# Shaping a minibinder against a tetratricopeptide repeat protein

Let us start with a phenylalanine, whose aromatic ring stood on a helix of our target, a tetratricopeptide repeat-containing protein. Around it lay a mostly helical site of mixed hydrophobic, polar and charged side chains.

The target sequence: MTAVSRVLNDIVSLRMSHCRAEQAAGAAQYHLAVQHYRACLEAAECRQDCQAVQFFALKLSGCYEQMGLPEKAAHFRALANVEDLPGLLG

The starting 91-residue minibinder: SREKEELIKEFNRAFEKLAEAIKNGAPESEIREKLRTLAELFYKLAEFTKRPKKFKKKADKLLSKAKKNSSDPEKMISAIVPYYYALMLSL

Predicted starting complex, target first:
């Protein structure tokens, strides 16, 4: 397996988890959506993709608000608001 | 706006086609073509972001790489994923 194959497989896996999270959230299955968004967040953290971390943290905060768990929602909102440089690669 | 929503749907479809091509082991030339399509869509979406000039510059860099036969798909994909999420946050 080449390094190119590994990077490409990671992208496919992230997109599948993201899609599953969106489908679950759209069906109001927020407990399932959270599982998939947390997998996305972990993948983004492993790549040190600050923008994706912010994106998925905001999504998690929204899911926990819908579940009536304001402490968890606030936690992920704070994670999304960490002072980051505007984090475009390059 | 309706134009923004249509471009987002078109981008998502193009991204899924890229993911399918990767999963199916498509040749590098096909992957480069799909990455070029994404870069063109990034350029169009840049107009709808909070920072159009900044995102246009990033899209131009991606388009320039996508037009080269020798461009490295791994480097393009490594740039596209973070750019996608930065763009989504800015819409």
């Amino acid at each position: 397996m080449t390094a190119v194959s590994r990077v490409l497989n990671d992208i496919v896996s992230l997109r599948m988890s993201h899609c599953r999270a969106e489908q679950a959230a759209g069906a109001a299955q927020y407990h399932l959506a959270v599982q998939h968004y947390r997998a996305c967040l972990e993948a983004a953290e492993c790549r040190q993709d600050c923008q994706a971390v912010q994106f998925f943290a905001l999504k998690l905060s929204g899911c926990y608000e819908q579940m009536g768990l304001p402490e968890k929602a606030a936690h992920f909102r704070a994670l999304a608001n960490v002072e980051d440089l505007p984090g475009l690669l390059g | 706006s309706r134009e923004k929503e249509e471009l987002i749907k078109e981008f998502n479809r193009a991204f899924e086609k890229l993911a399918e091509a990767i999963k199916n082991g498509a040749p590098e030339s096909e992957i480069r073509e799909k990455l070029r399509t994404l870069a063109e869509l990034f350029y169009k979406l840049a107009e709808f972001t909070k920072r159009p000039k900044k995102f246009k510059k990033k899209a131009d860099k991606l388009l320039s790489k996508a037009k080269k036969n020798s461009s490295d798909p791994e480097k393009m994909i490594s740039a596209i994923v973070p750019y996608y999420y930065a763009l989504m946050l800015s819409l």

None of these binders was made or assayed, so every structure and outcome is a prediction.

At the outset, the binder met the target with helices 1 and 4, the latter covering that phenylalanine, Phe55. Every substitution was in the binder, and each mutant was compared with the baseline, the best design up to that point.

## 1. V81M

Binder Val81, on helix 4, rested against target Ile11. With methionine there, predicted affinity decreased. The mutant could not be placed reliably, so we can only suspect that the longer side chain fitted poorly.

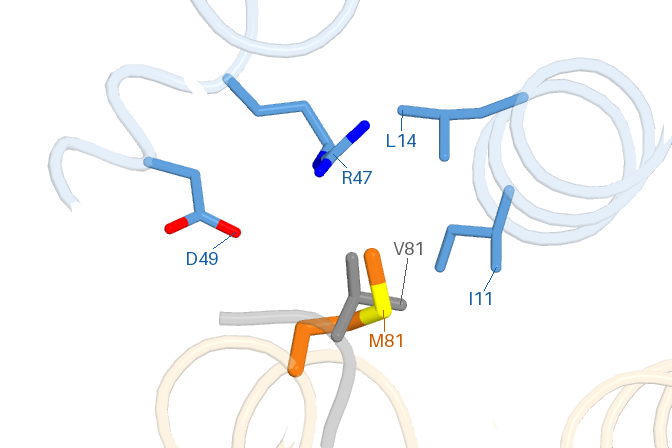
V81M near target Ile11, Leu14, Arg47 and Asp49, with the old side chain gray, the new one orange and target residues blue. Here and below, any dashes link polar atoms that lie close in one sampled model; the text goes by what most predictions agree on, which may be fewer bonds.

## 2. E16D

On helix 1, binder Glu16 formed a salt bridge with target Arg15. Shortening it to aspartate strengthened the modelled interaction, and this mutant became the baseline. Asp16 made the same bridge, so the contacts do not explain the gain.

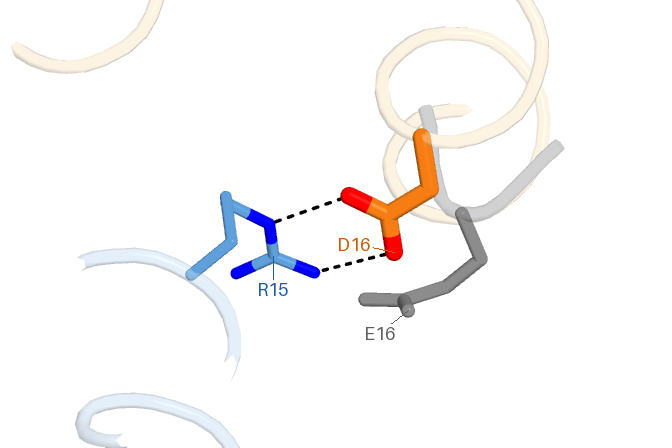
E16D beside target Arg15.

## 3. F15W

Next door, binder Phe15 lay against target Ile11 and Arg15. Tryptophan left predicted affinity about the same and was not kept. The larger ring touched only Arg15, while binder Ala19 reached target Arg15 and binder Ile22 reached target Val12, perhaps offsetting the loss.

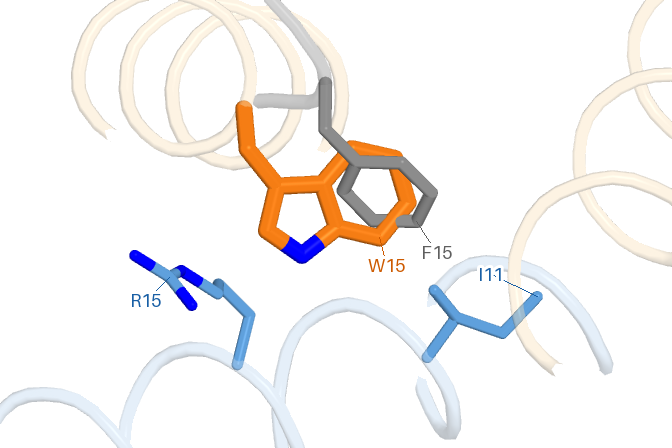
F15W with target Ile11 and Arg15.

## 4. E74S+Y85S

Here two helix 4 residues became serine. Binder Glu74 had touched target Val7, while binder Tyr85 had nestled among target Leu14, His18, Gln51, Ala52, Phe55 and Phe56, hydrogen bonding to His18. The modelled interaction got much weaker, and no trustworthy pose remained. Emptying the tyrosine's pocket was a plausible cause, though this pair could not separate the two effects.

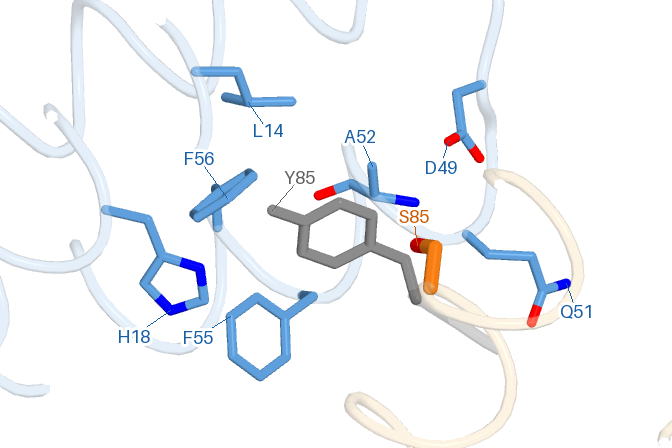
Y85S laid onto the earlier design's pose, among target residues including His18, Phe55 and Phe56.

## 5. D16A+L89R

Binder Asp16 had paired with target Arg15, and binder Leu89, on helix 4, had leaned on target Gln51, Gln54 and Phe55. Predicted affinity decreased sharply with alanine and arginine in their places. The new arrangement was uncertain, and the cost could have come from deleting a salt bridge, putting a charge into a packed contact, or both.

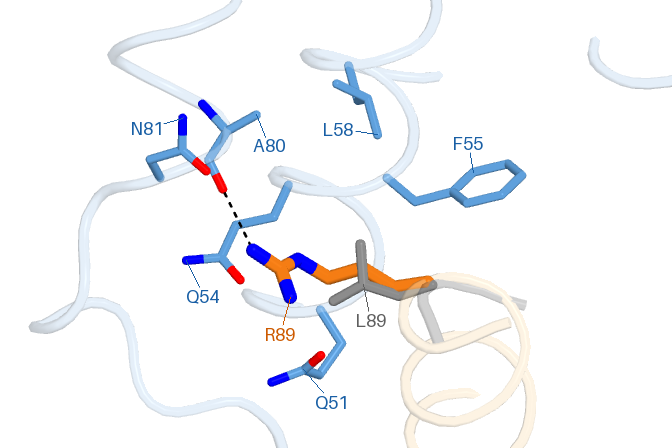
L89R near target Gln51, Gln54, Phe55 and Leu58.

## 6. P82R

Binder Pro82, within helix 4, only grazed target Asp49 and Gln51. Arginine increased predicted affinity and was carried forward. It lay against Asp49 and hydrogen bonded to the backbone of target Arg47, apparently outweighing the repulsion between the two arginines. Removing a proline may also have steadied the helix.

Elsewhere, binder Asn12 replaced Tyr84 as a hydrogen bond partner of target Arg15, binder Ala19 and Ile22 met target Val12, and binder Tyr85 lost touch with target Leu14 and Gln51.

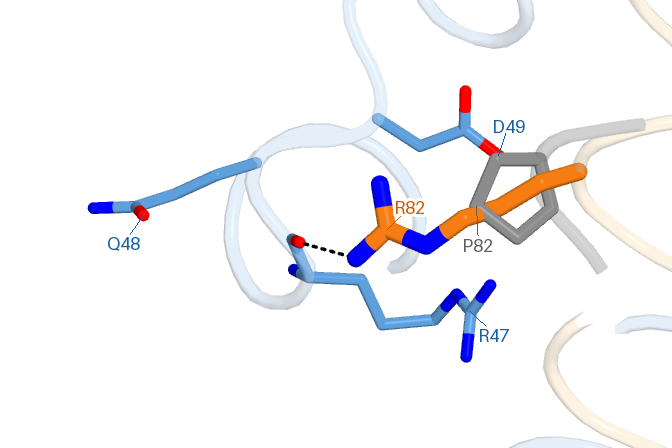
P82R beside target Arg47, Gln48 and Asp49.

## 7. S78D

One helical turn away, binder Ser78 made only glancing contact with target Ile11 and Arg47. With aspartate, the modelled interaction got much stronger, giving a new baseline. Asp78 formed a salt bridge with Arg47, and supplying that loop arginine with an opposite charge probably drove the gain.

Binder Tyr85 also regained target Leu14 and hydrogen bonded to target Arg15, although the binder's Asp16 bridge and its Ala19 and Ile22 contacts with target Val12 disappeared.

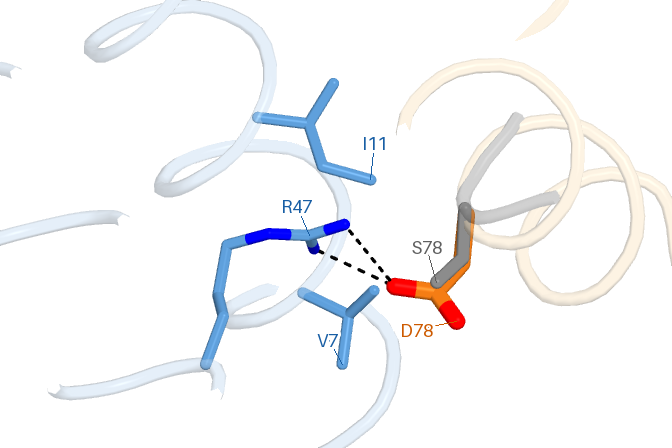
S78D with target Val7, Ile11 and Arg47.

## 8. D78E

Binder Asp78, the partner of target Arg47, was then lengthened by one methylene. Predicted affinity decreased, so aspartate stayed. Glutamate kept the bridge, and binder Val81 even settled onto target Ile11. The contacts offer no explanation, but the more flexible side chain may have cost more to hold in place.

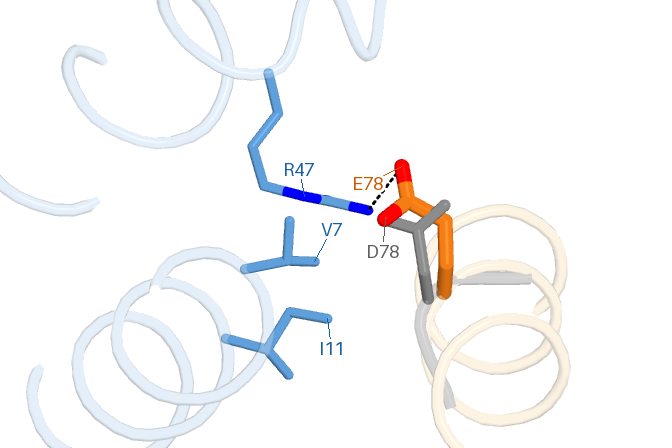
D78E with target Val7, Ile11 and Arg47.

## 9. F15D+V81D

Binder Phe15 had covered target Ile11 and Arg15, while binder Val81 had brushed target Ile11, Arg47 and Asp49. Turning both into aspartate greatly weakened the modelled interaction.

Yet both acids formed salt bridges with Arg15, which binder Tyr84 now touched too. Asp81 also bridged to Arg47, but sat against Ile11 and near the negatively charged Asp49. Lost hydrophobic surface, repulsion and the cost of stripping water from charges probably outweighed the new bridges, though neither substitution could be blamed alone.

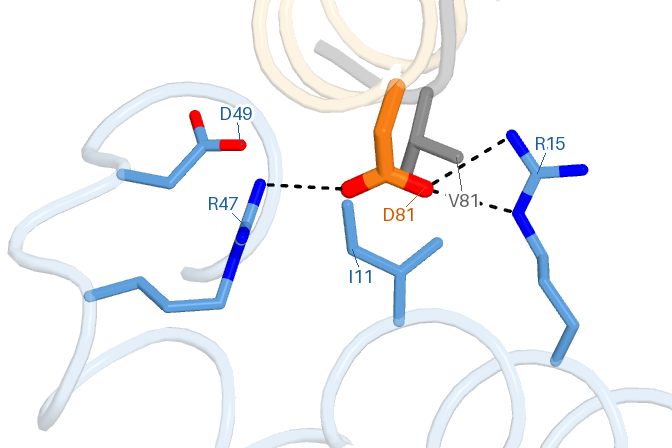
V81D among target Ile11, Arg15, Arg47 and Asp49.

## 10. M88F

Toward the end of helix 4, binder Met88 rested on target Phe55. Phenylalanine brought a decrease in predicted affinity. The new ring still met Phe55, but binder Tyr85 lost target Leu14, suggesting that a rigid neighbor disturbed packing that flexible methionine had allowed.

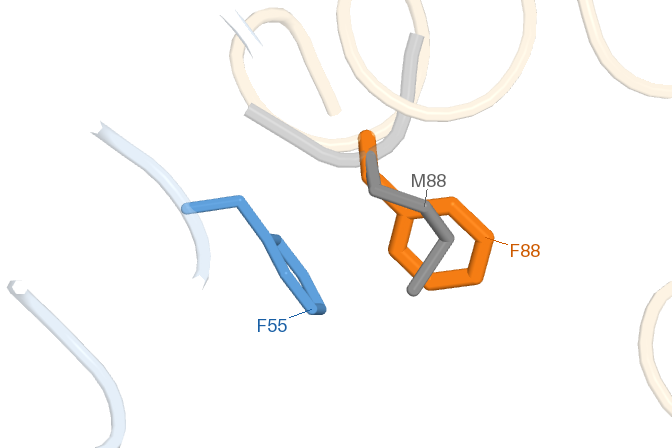
M88F beside target Phe55.

## 11. A86Y

Binder Ala86, also on helix 4, touched target Gln51. The modelled interaction was essentially unchanged by tyrosine, and alanine remained. The much larger side chain found no partner beyond Gln51, which may be why it added nothing.

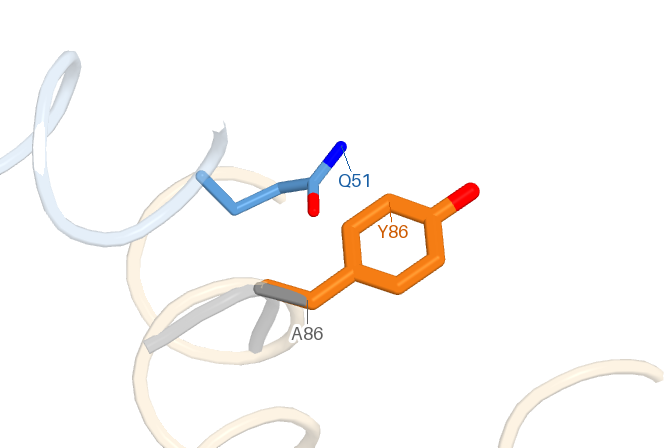
A86Y beside target Gln51.

## 12. R82E

This substitution reversed the charge of binder Arg82, which had bonded to the backbone of target Arg47 and lain against target Asp49. A large decrease in predicted affinity followed. Glutamate scarcely reached either residue, likely because it could not donate that hydrogen bond and was repelled by Asp49.

Binder Tyr85 also lost target Leu14 and Arg15, and renewed helix 1 contacts with target Arg15 and Val12 did not compensate.

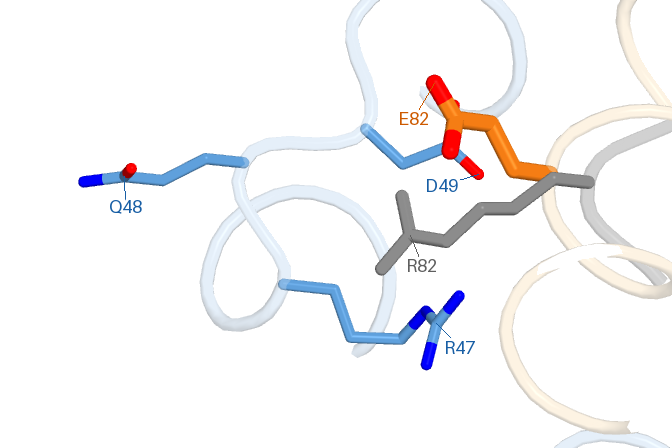
R82E beside target Arg47, Gln48 and Asp49.

## 13. Y85L

In this baseline, binder Tyr85 sat among target Leu14, His18, Ala52, Phe55 and Phe56, with hydrogen bonds to Arg15 and His18. Leucine made the modelled interaction far weaker and left no dependable pose. Hydrophobicity alone seemed insufficient without the ring's reach and its hydroxyl.

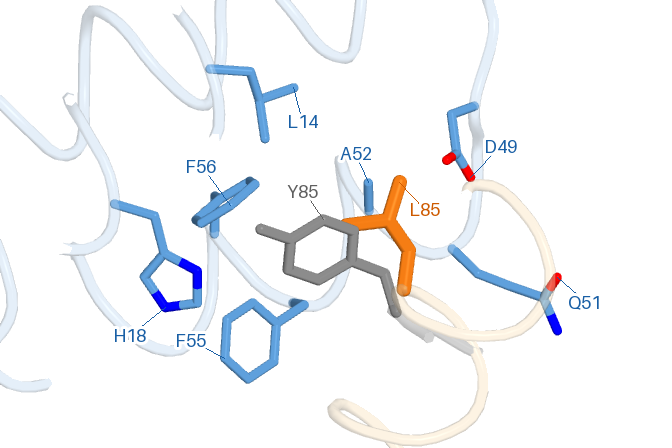
Y85L laid onto the earlier design's pose, near target Leu14, His18, Phe55 and Phe56.

## 14. Y85D

The same binder tyrosine, with the same pocket and hydrogen bonds, next became aspartate. Predicted affinity decreased steeply, and the binder's position was unresolved. Even with target Arg15 nearby, a short charged group was presumably ill suited to this largely nonpolar pocket.

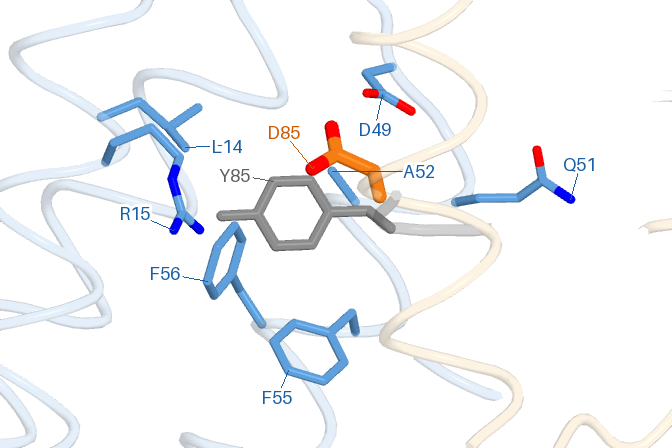
Y85D laid onto the earlier design's pose, near target Arg15, Asp49, Phe55 and Phe56.

## 15. A21L+L35A

Neither binder Ala21, on helix 1, nor Leu35, on helix 2, had a steady contact with the target. Exchanging their side chains strengthened the modelled interaction, and both substitutions entered the baseline.

The new residues made no lasting target contact either. However, binder Asp16 and Ala19 returned to target Arg15, and binder Ile22 to target Val12. Binder Asn12 and Tyr85 gave up their hydrogen bonds to Arg15, and Tyr85 left target Leu14. Repacking within the binder may have shifted helix 1, with each substitution's share unknown.

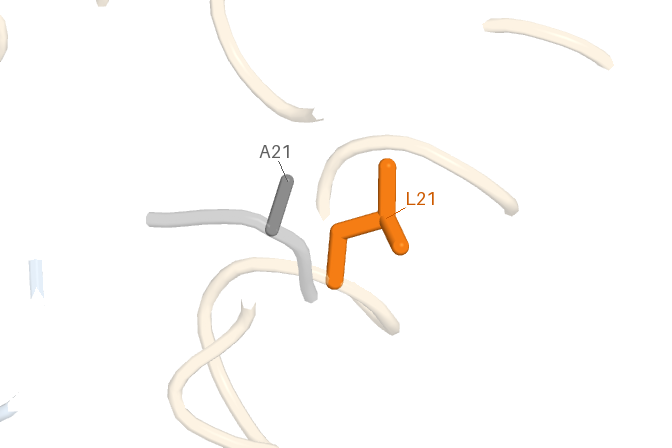
A21L, with no target residue close enough to be drawn.

## 16. F15V

By now, binder Phe15 touched only target Arg15. Predicted affinity held roughly level with valine, which was not adopted. Valine still met Arg15, as binder Tyr84 and Tyr85 now did, the latter through a hydrogen bond. An aromatic ring therefore seemed dispensable here.

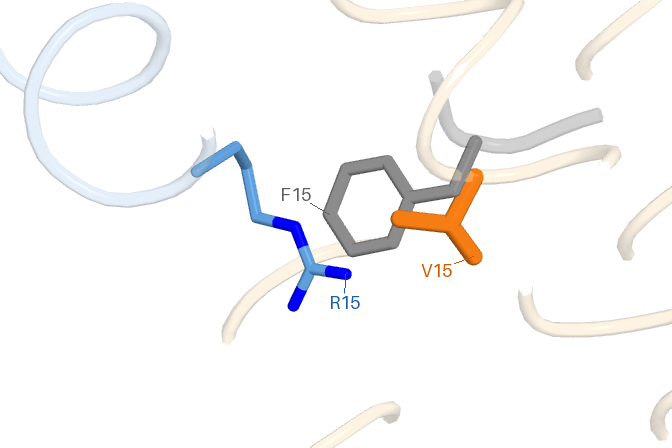
F15V beside target Arg15.

## 17. Y85V

Binder Tyr85 was hydrogen bonded to target His18 and enclosed by His18, Ala52, Phe55 and Phe56. When valine took its place, the modelled interaction got much weaker. No reliable pose emerged, but this small branched residue could probably neither fill the pocket nor replace the hydrogen bond.

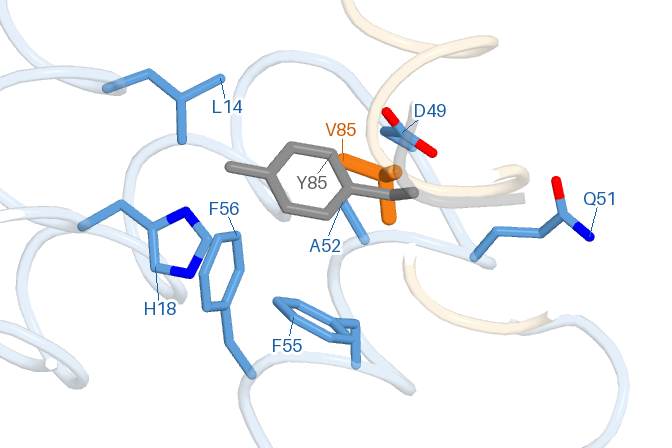
Y85V laid onto the earlier design's pose, near target His18, Ala52, Phe55 and Phe56.

## What this target wants from a binder

The best design carried E16D+A21L+L35A+S78D+P82R. Its interface was confidently modelled, and its predicted affinity was far above that of the start.

Its sequence: SREKEELIKEFNRAFDKLAELIKNGAPESEIREKARTLAELFYKLAEFTKRPKKFKKKADKLLSKAKKNSSDPEKMIDAIVRYYYALMLSL

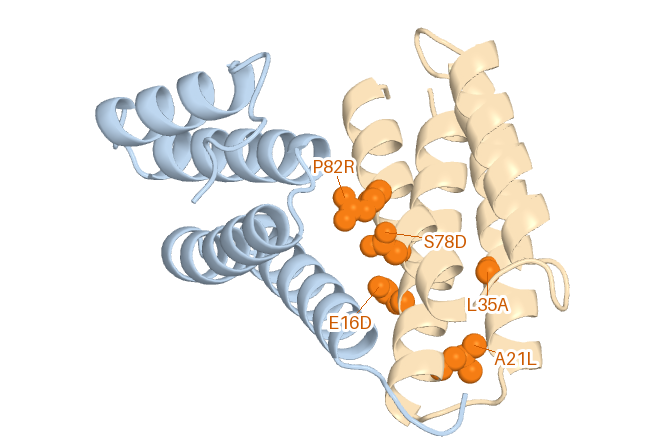
The whole final complex, with the target pale blue, the binder pale orange and side chains that differ from the start as orange spheres.

So what should we take away? The predictions favored tyrosine at binder position 85, bonded to target His18 and seated against Ala52, Phe55 and Phe56, with binder Met88 and Leu89 also covering Phe55. At the target's Arg47 loop, they favored a short acid at position 78 for the arginine's side chain and an arginine at 82 for its backbone.

Along the target helix bearing Leu8, Ile11 and Val12, the best design kept the binder's hydrophobic Ile22, Ile77 and Val81. Facing target Arg15, aspartate was preferred to glutamate at 16, while position 15 accepted hydrophobic residues of quite different sizes. Positions 21 and 35 helped as a pair without steady target contact.

The predictions argued against replacing Tyr85, lengthening the side chains at 78 or 81, and placing phenylalanine at 88 or an acid at 82. They also disfavored acids at 15 and 81 together, where extra salt bridges did not make up for what was lost.